# Fitting a helical minibinder to a GYD domain protein

A tryptophan, with its broad double ring, sits on one of the strands that form this binding site. The target is a GYD domain-containing protein from Pseudomonadota, possibly just one domain of it.

Target sequence: MLVTINISKGWKTWSEMAKGLEPQMNEQGAKMIWAGTNPDETAVYALIEAKDPSFVKSFGERADIIEIREAAGADVASTTVLTQIDEYYMG

Starting minibinder, 63 residues: MRELSEAERLEPILRAIMRAMEAIMRRMEEQGEEESAKDAEVLRVLIRGYQHLAEKRRKLLSQ

A model of the two together, with the target as the first chain:
Amino acid sequence: MLVTINISKGWKTWSEMAKGLEPQMNEQGAKMIWAGTNPDETAVYALIEAKDPSFVKSFGERADIIEIREAAGADVASTTVLTQIDEYYMG
Amino acid sequence: MRELSEAERLEPILRAIMRAMEAIMRRMEEQGEEESAKDAEVLRVLIRGYQHLAEKRRKLLSQ
């Protein structure tokens, strides 16, 4: 799934937070496989691989995770799924 | 199971970015020009990310 998030503290701060959350995301069956930012560093575009996309939403909406994301400059309410790539495919 | 090299780990990431670019381009074709302005920015970010990782992979393979 491709997700966008507005950010207010730049790419470096956001990406360091995301790396810190990676073990917990992986425990939920989700992996951020790539992320990028626009030239102004005001948004993030992340590719997240997940067996169940609803776990990604549930994880991101935990009160403790929201605090961590907001402290790193993420506008949690702006989090939007732009497209889903595929839930099923032949390997 | 053997460990993947750095170049081998980049391959599935590059494929995922390519598929994301394709999905955004399809959405842009279905929308009007103003509705596609944000998608065009997303596409530029995806293209830049793809080019960066592809160059990294190319350098790893040429060593």

The binder began with two helices laid across the target's strands, both touching its Trp34. A script made each candidate by replacing binder residues in the parent sequence, the best design up to that point. Structures and binding effects alike were computed, not measured, and may be mistaken.

## Arginine 27 to methionine, glutamate 41 to tryptophan

Arg27, in the first helix, hydrogen-bonded to the backbone of target Leu82, and Glu41, in the second, to target Asn38. Replacing both gave a poorer predicted binder with no reliable placement. Losing the two polar links may have been responsible.

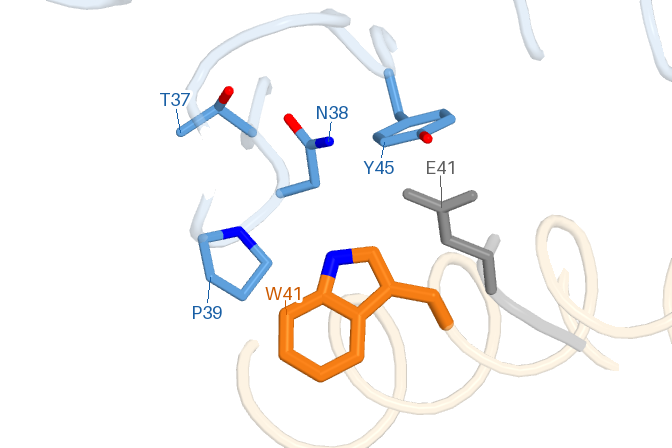
Glutamate 41 to tryptophan, with the old side chain gray, the new one orange, and target residues, including Asn38 and Tyr45, blue. Here and below, any dashes link polar atoms that lie close in one sampled model; the description keeps to bonds found in a majority of the models.

## Alanine 20 to leucine

Ala20 rested its methyl group on target Leu47. With leucine at this first-helix position, the candidate ranked worse and its pose was uncertain. There was probably too little room for the larger side chain.

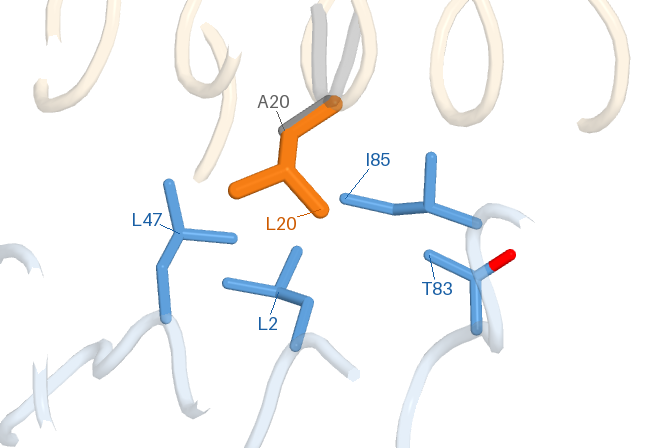
Alanine 20 to leucine, overlaid on the parent's pose, near target Leu2, Leu47 and Ile85.

## Isoleucine 13 to valine, lysine 38 to arginine, valine 45 to threonine

Ile13, in the first helix, lay against target Trp34. In the second, Lys38 grazed target Thr4, and Val45 covered target Gly36, Thr37, Asn38 and Tyr45. Predicted binding was essentially unchanged, so the parent sequence stayed.

Val13 met target Ile33, Arg38 brushed target Thr4 and Asn6, and Thr45 kept its neighbors except Asn38. Similar shapes and a retained charge may explain the tolerance.

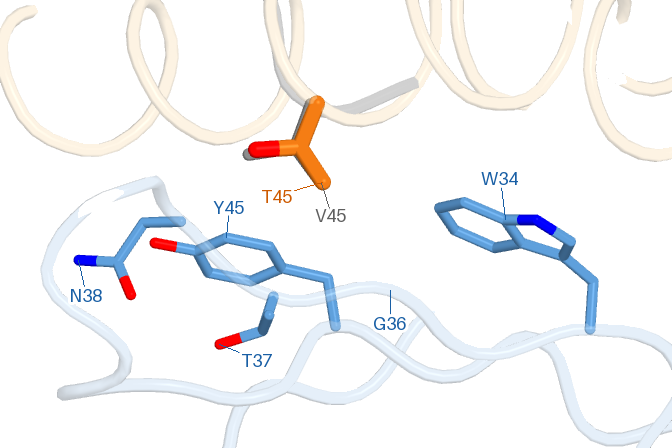
Valine 45 to threonine beside target Gly36, Thr37, Asn38 and Tyr45.

## Isoleucine 17 to leucine, leucine 46 to valine, arginine 48 to lysine

Ile17 and Leu46 met target Trp34 from different helices, while Arg48 just reached target Thr37. Predicted binding was weaker, and the new contacts could not be trusted. Even conservative replacements may disturb the fit around a rigid ring.

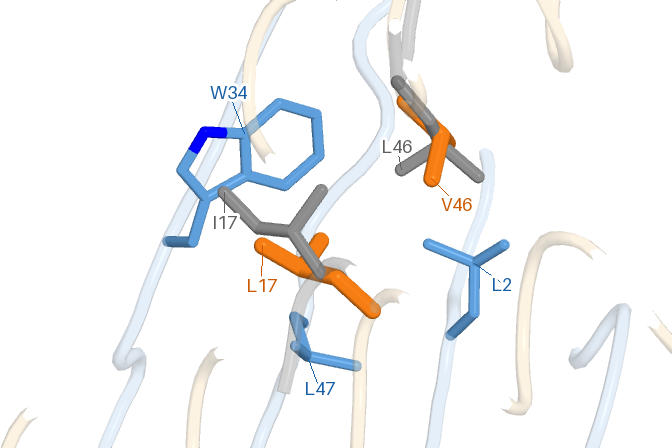
Isoleucine 17 to leucine and leucine 46 to valine around target Trp34.

## Valine 42 to lysine

Val42, in the second helix, nestled against target Tyr45 and Leu82. Lysine made this a far poorer predicted binder, without a convincing pose. A long, charged side chain would likely be both crowded and cut off from water there.

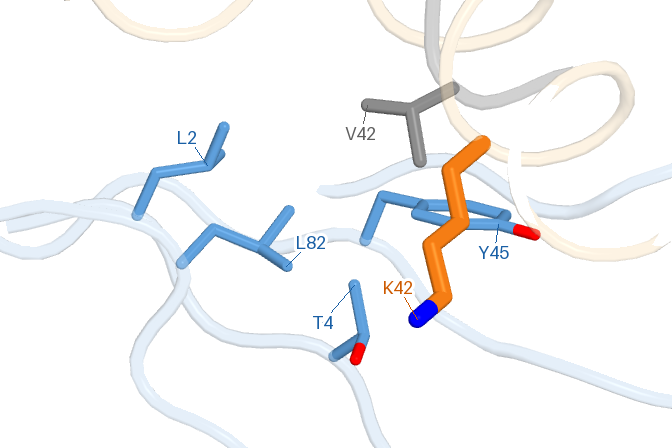
Valine 42 to lysine among target Leu2, Thr4, Tyr45 and Leu82.

## Isoleucine 24 to asparagine, lysine 38 to threonine, leucine 46 to isoleucine

Ile24, in the first helix, touched target Leu2, Lys38 skimmed target Thr4, and Leu46 leaned on target Trp34. The candidate ranked far worse and could not be placed reliably. A polar amide facing leucine is one plausible cause among the three replacements.

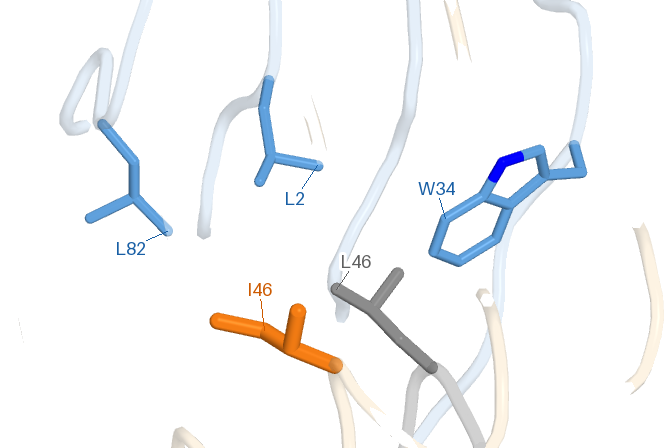
Leucine 46 to isoleucine near target Leu2, Trp34 and Leu82.

## Isoleucine 24 to alanine, valine 45 to leucine, leucine 46 to aspartate

These hydrophobic residues respectively contacted the target's Leu2, its patch around Gly36 and Tyr45, and its Trp34. Predicted binding became far weaker, with no dependable pose. Burying a carboxylate beside tryptophan could be costly, though the two size changes may also have mattered.

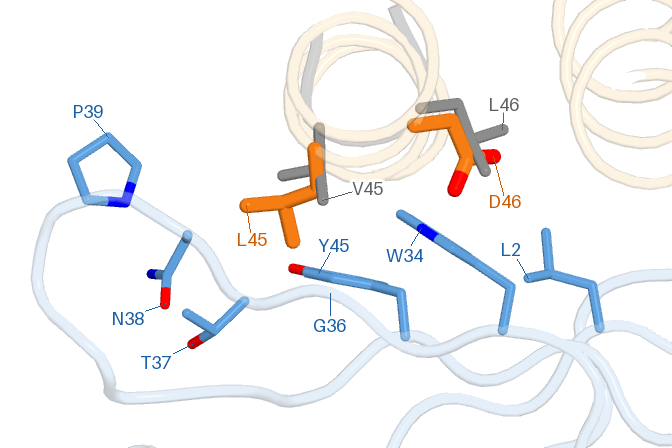
Valine 45 to leucine and leucine 46 to aspartate, overlaid on the parent's pose, near target Trp34 and Tyr45.

## Arginine 19 to tyrosine, arginine 27 to tryptophan, glutamate 41 to leucine

Arg19, in the first helix, brushed target Ile85, while Arg27 and Glu41 hydrogen-bonded to target Leu82 and Asn38. The result ranked worse, its placement unclear. Once again, trading charged hydrogen-bonding groups for greasier ones may have hurt.

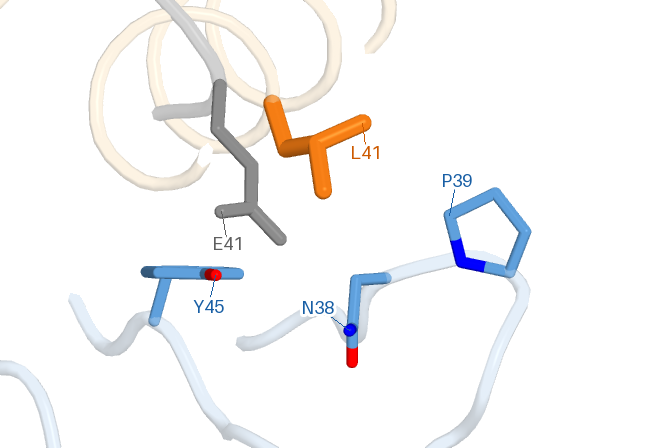
Glutamate 41 to leucine beside target Asn38, Pro39 and Tyr45.

## Leucine 46 to alanine

This replacement shortened a side chain that pressed on target Trp34. It produced a poorer predicted binder. No trustworthy pose emerged, but the isolated change suggests that leucine's hydrophobic reach was useful.

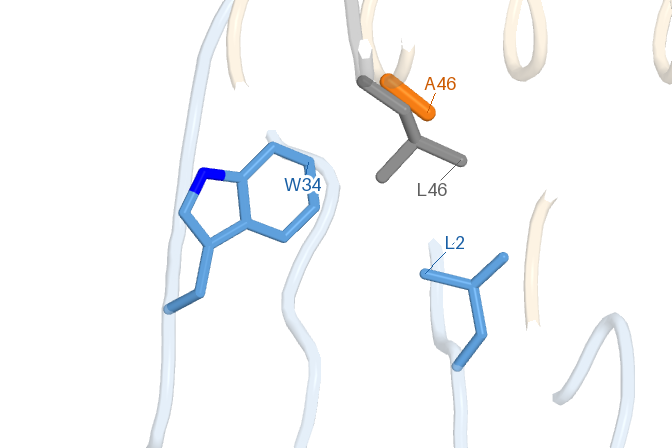
Leucine 46 to alanine near target Leu2 and Trp34.

## Lysine 38 to glycine, glutamate 41 to leucine, glycine 49 to alanine

Along the second helix, Lys38 and Gly49 lightly touched target Thr4 and Trp34, respectively, and Glu41 hydrogen-bonded to target Asn38. Predicted binding was much weaker and the interface unresolved. Leucine cannot make that bond, and glycine at 38 may have loosened the helix.

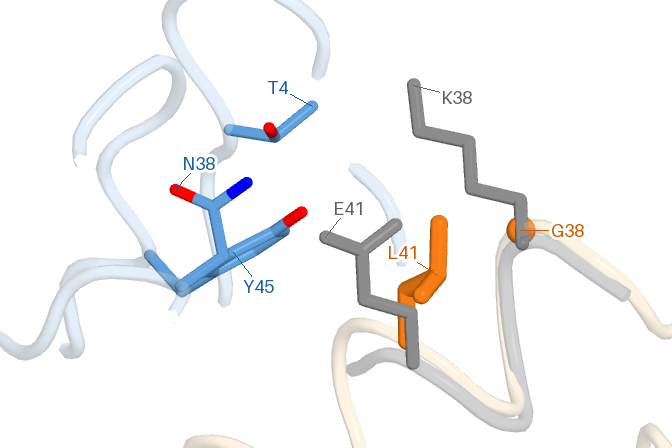
Glutamate 41 to leucine and lysine 38 to glycine, overlaid on the parent's pose, near target Thr4, Asn38 and Tyr45.

## Alanine 20 to glycine

Glycine removed the methyl group that touched target Leu47. The candidate ranked worse and lacked a clear pose. Since leucine had also ranked worse, alanine seemed to balance a compact fit with some packing and helix stability.

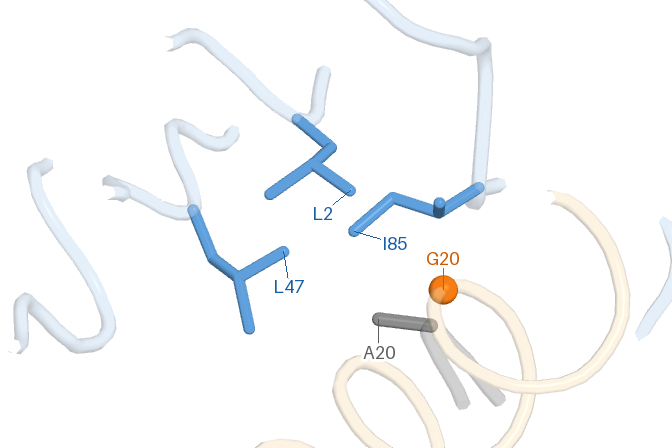
Alanine 20 to glycine near target Leu2, Leu47 and Ile85.

## Valine 42 to tryptophan

The largest side chain took valine's place against target Tyr45 and Leu82. Predicted binding weakened, leaving the placement doubtful. Crowding is a likely reason, and lysine's heavier penalty suggests that charge added a cost beyond size.

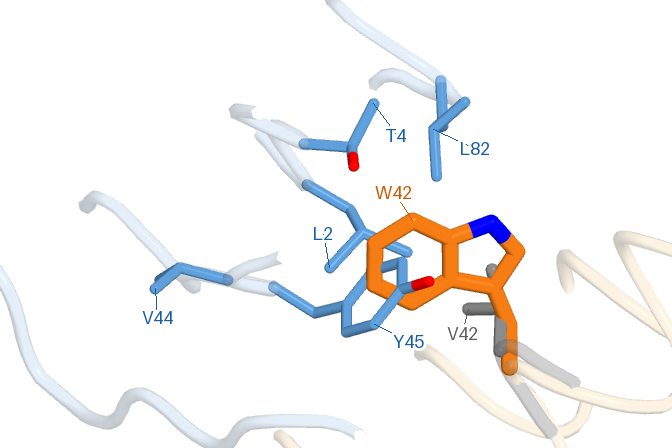
Valine 42 to tryptophan, overlaid on the parent's pose, near target Tyr45 and Leu82.

## Arginine 19 to leucine

Arg19 made only glancing contact with target Ile85. Leucine ranked about level and was not kept. It grazed target Ile85 and Asp86, as might be expected of a tolerant position at the rim.

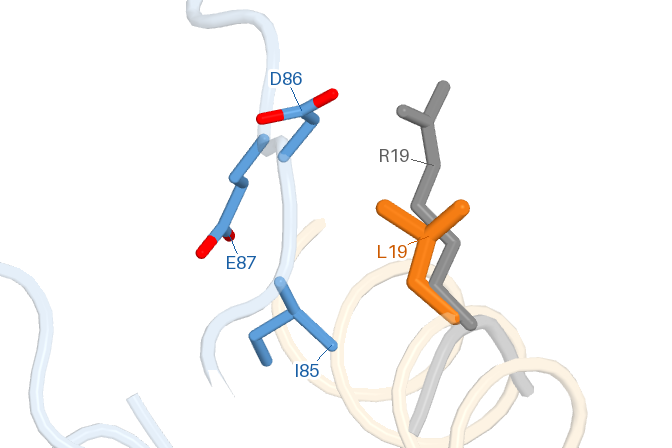
Arginine 19 to leucine beside target Ile85, Asp86 and Glu87.

## Isoleucine 17 to phenylalanine, alanine 23 to leucine

In the first helix, Ile17 sat against target Trp34 and Ala23 against target Thr83. Enlarging both yielded a poorer predicted binder whose contacts were uncertain. Either side chain could have held the helix off the surface.

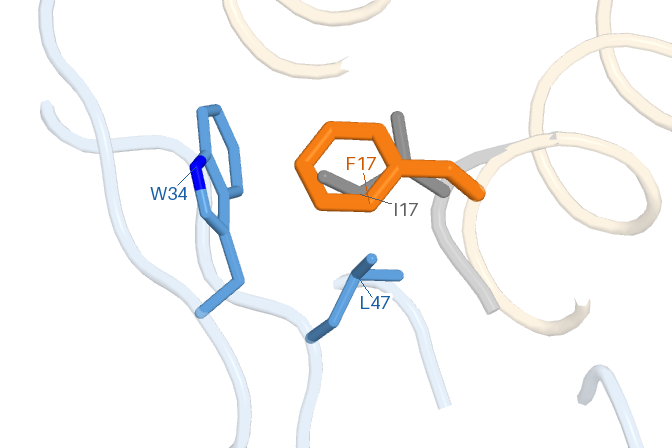
Isoleucine 17 to phenylalanine near target Trp34 and Leu47.

## Valine 42 to alanine

Alanine trimmed the side chain lying against target Tyr45 and Leu82. Predicted binding was far stronger, and this candidate became the parent sequence.

Ala42 still rested on target Tyr45, though no longer on Leu82. Nearby, binder Lys38 gained a hydrogen bond to target Asn6, and binder Glu41 settled against Tyr45. The smaller, helix-friendly residue probably let the helix sit closer, bringing its neighbors into play.

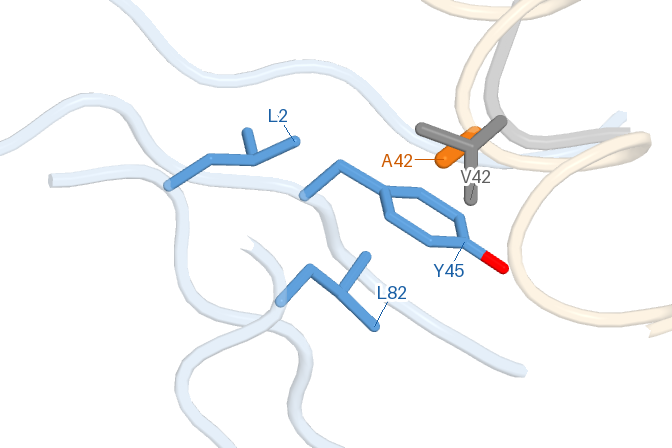
Valine 42 to alanine among target Leu2, Tyr45 and Leu82.

## Alanine 16 to valine, arginine 27 to glutamine, glutamate 29 to alanine

In the first helix, Ala16 skimmed target Ile33, Leu47 and Ile85, Arg27 lay on target Leu82 and bonded to its backbone, and Glu29 had no lasting contact. The candidate ranked better, and all three replacements were carried forward.

Val16 fitted against target Ile33 and Leu47, while Gln27 kept the backbone bond and added one to target Thr83. Binder Val45 gained packing against target Trp34, whereas binder Ala23 and Leu46 lost theirs against target Thr83 and Leu2. Fuller hydrophobic contact or the added bond may have helped, but neither was tested alone.

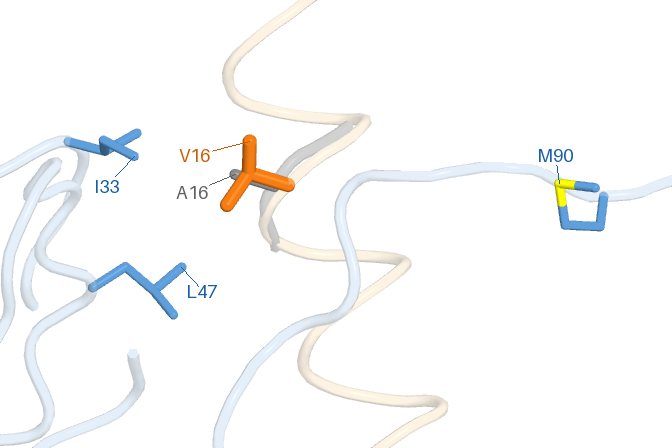
Alanine 16 to valine near target Ile33, Leu47 and Met90.

## Glutamate 41 to histidine, alanine 42 to asparagine, glycine 49 to tyrosine

Glu41 now hydrogen-bonded to target Asn38 and Tyr45, Ala42 rested on that tyrosine, and Gly49 grazed target Trp34. A far poorer predicted binder resulted, with no credible pose. Added bulk along the second helix may have prevented its close approach.

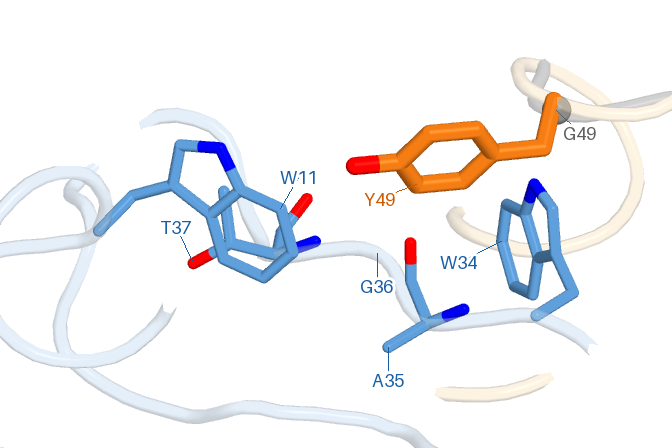
Glycine 49 to tyrosine, overlaid on the parent's pose, near target Trp11, Trp34 and Gly36.

## Isoleucine 24 to methionine, aspartate 39 to serine

In this parent, Ile24 leaned on target Thr83, and Asp39, in the second helix, just reached target Leu82. The pair ranked worse.

Met24 touched target Leu2, Leu82 and Thr83, while Ser39 had no persistent partner. Binder Ala23 and Gln27 gained packing with target Thr83, as did binder Leu46 with target Leu2. However, binder Lys38 lost its hold on target Thr4, Asn6 and Tyr45, which perhaps outweighed the gains.

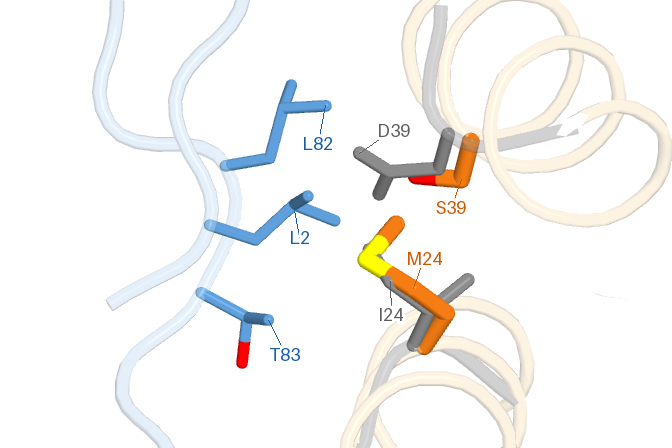
Isoleucine 24 to methionine and aspartate 39 to serine near target Leu2, Leu82 and Thr83.

## Methionine 1 to serine, alanine 23 to serine

Met1, at the binder's tip, made no regular contact, and Ala23 now only brushed target Thr83 and Gln84. The two serines gave a better predicted binder and were kept.

Ser23 lay against target Thr83, hydrogen-bonding to it and to the backbone of Gln84. Binder Ala20 and Val45 lost packing with target Ile85 and Trp34, respectively. A small hydroxyl suits this polar edge and may explain the gain, although a contribution from Ser1 cannot be excluded.

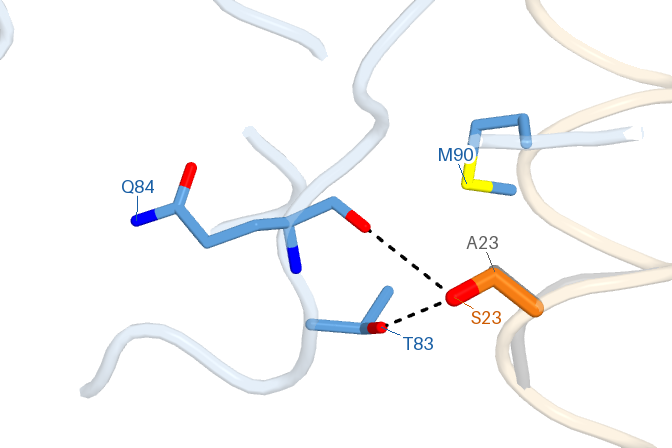
Alanine 23 to serine beside target Thr83, Gln84 and Met90.

## What this target wants

That last candidate was the best overall and ranked far better than the start. It carried the replacements Ser1, Val16, Ser23, Gln27, Ala29 and Ala42.

Final sequence: SRELSEAERLEPILRVIMRAMESIMRQMAEQGEEESAKDAEALRVLIRGYQHLAEKRRKLLSQ

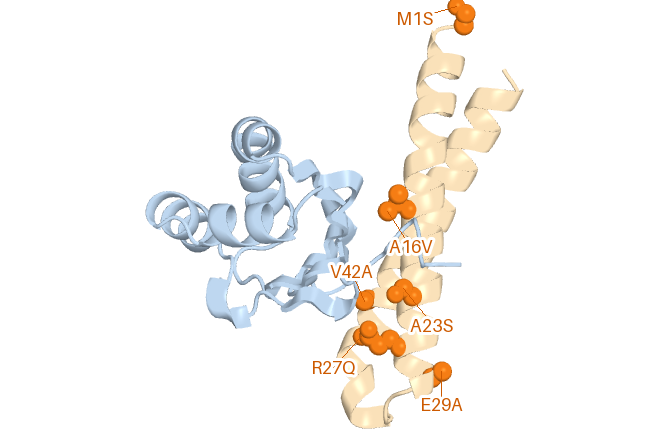
The final complex, with the target pale blue, the binder pale orange, and side chains that differ from the start as orange spheres.

The predictions favored a core of medium-sized aliphatic residues: binder Ile13, Val16, Ile17 and Leu46 over the target's Ile33, Trp34 and Leu47. Binder Ile24 extended it toward target Leu2 and Thr83, and binder Val45 toward target Gly36 and Tyr45. Alanine was the preferred residue tried at binder positions 20 and 42, facing target Leu47 and Tyr45.

Around that core, they favored hydrogen-bonding side chains. Binder Ser23 and Gln27 engaged the target's Leu82 to Gln84 stretch, while binder Lys38 and Glu41 engaged its Asn6, Asn38 and Tyr45.

The clearest things to avoid, by these predictions, were bulk or positive charge at binder position 42, leucine or glycine at 20, and trimming 46 to alanine. Hydrophobic replacements at 27 and 41 also looked unfavorable, though they were only tried in combination.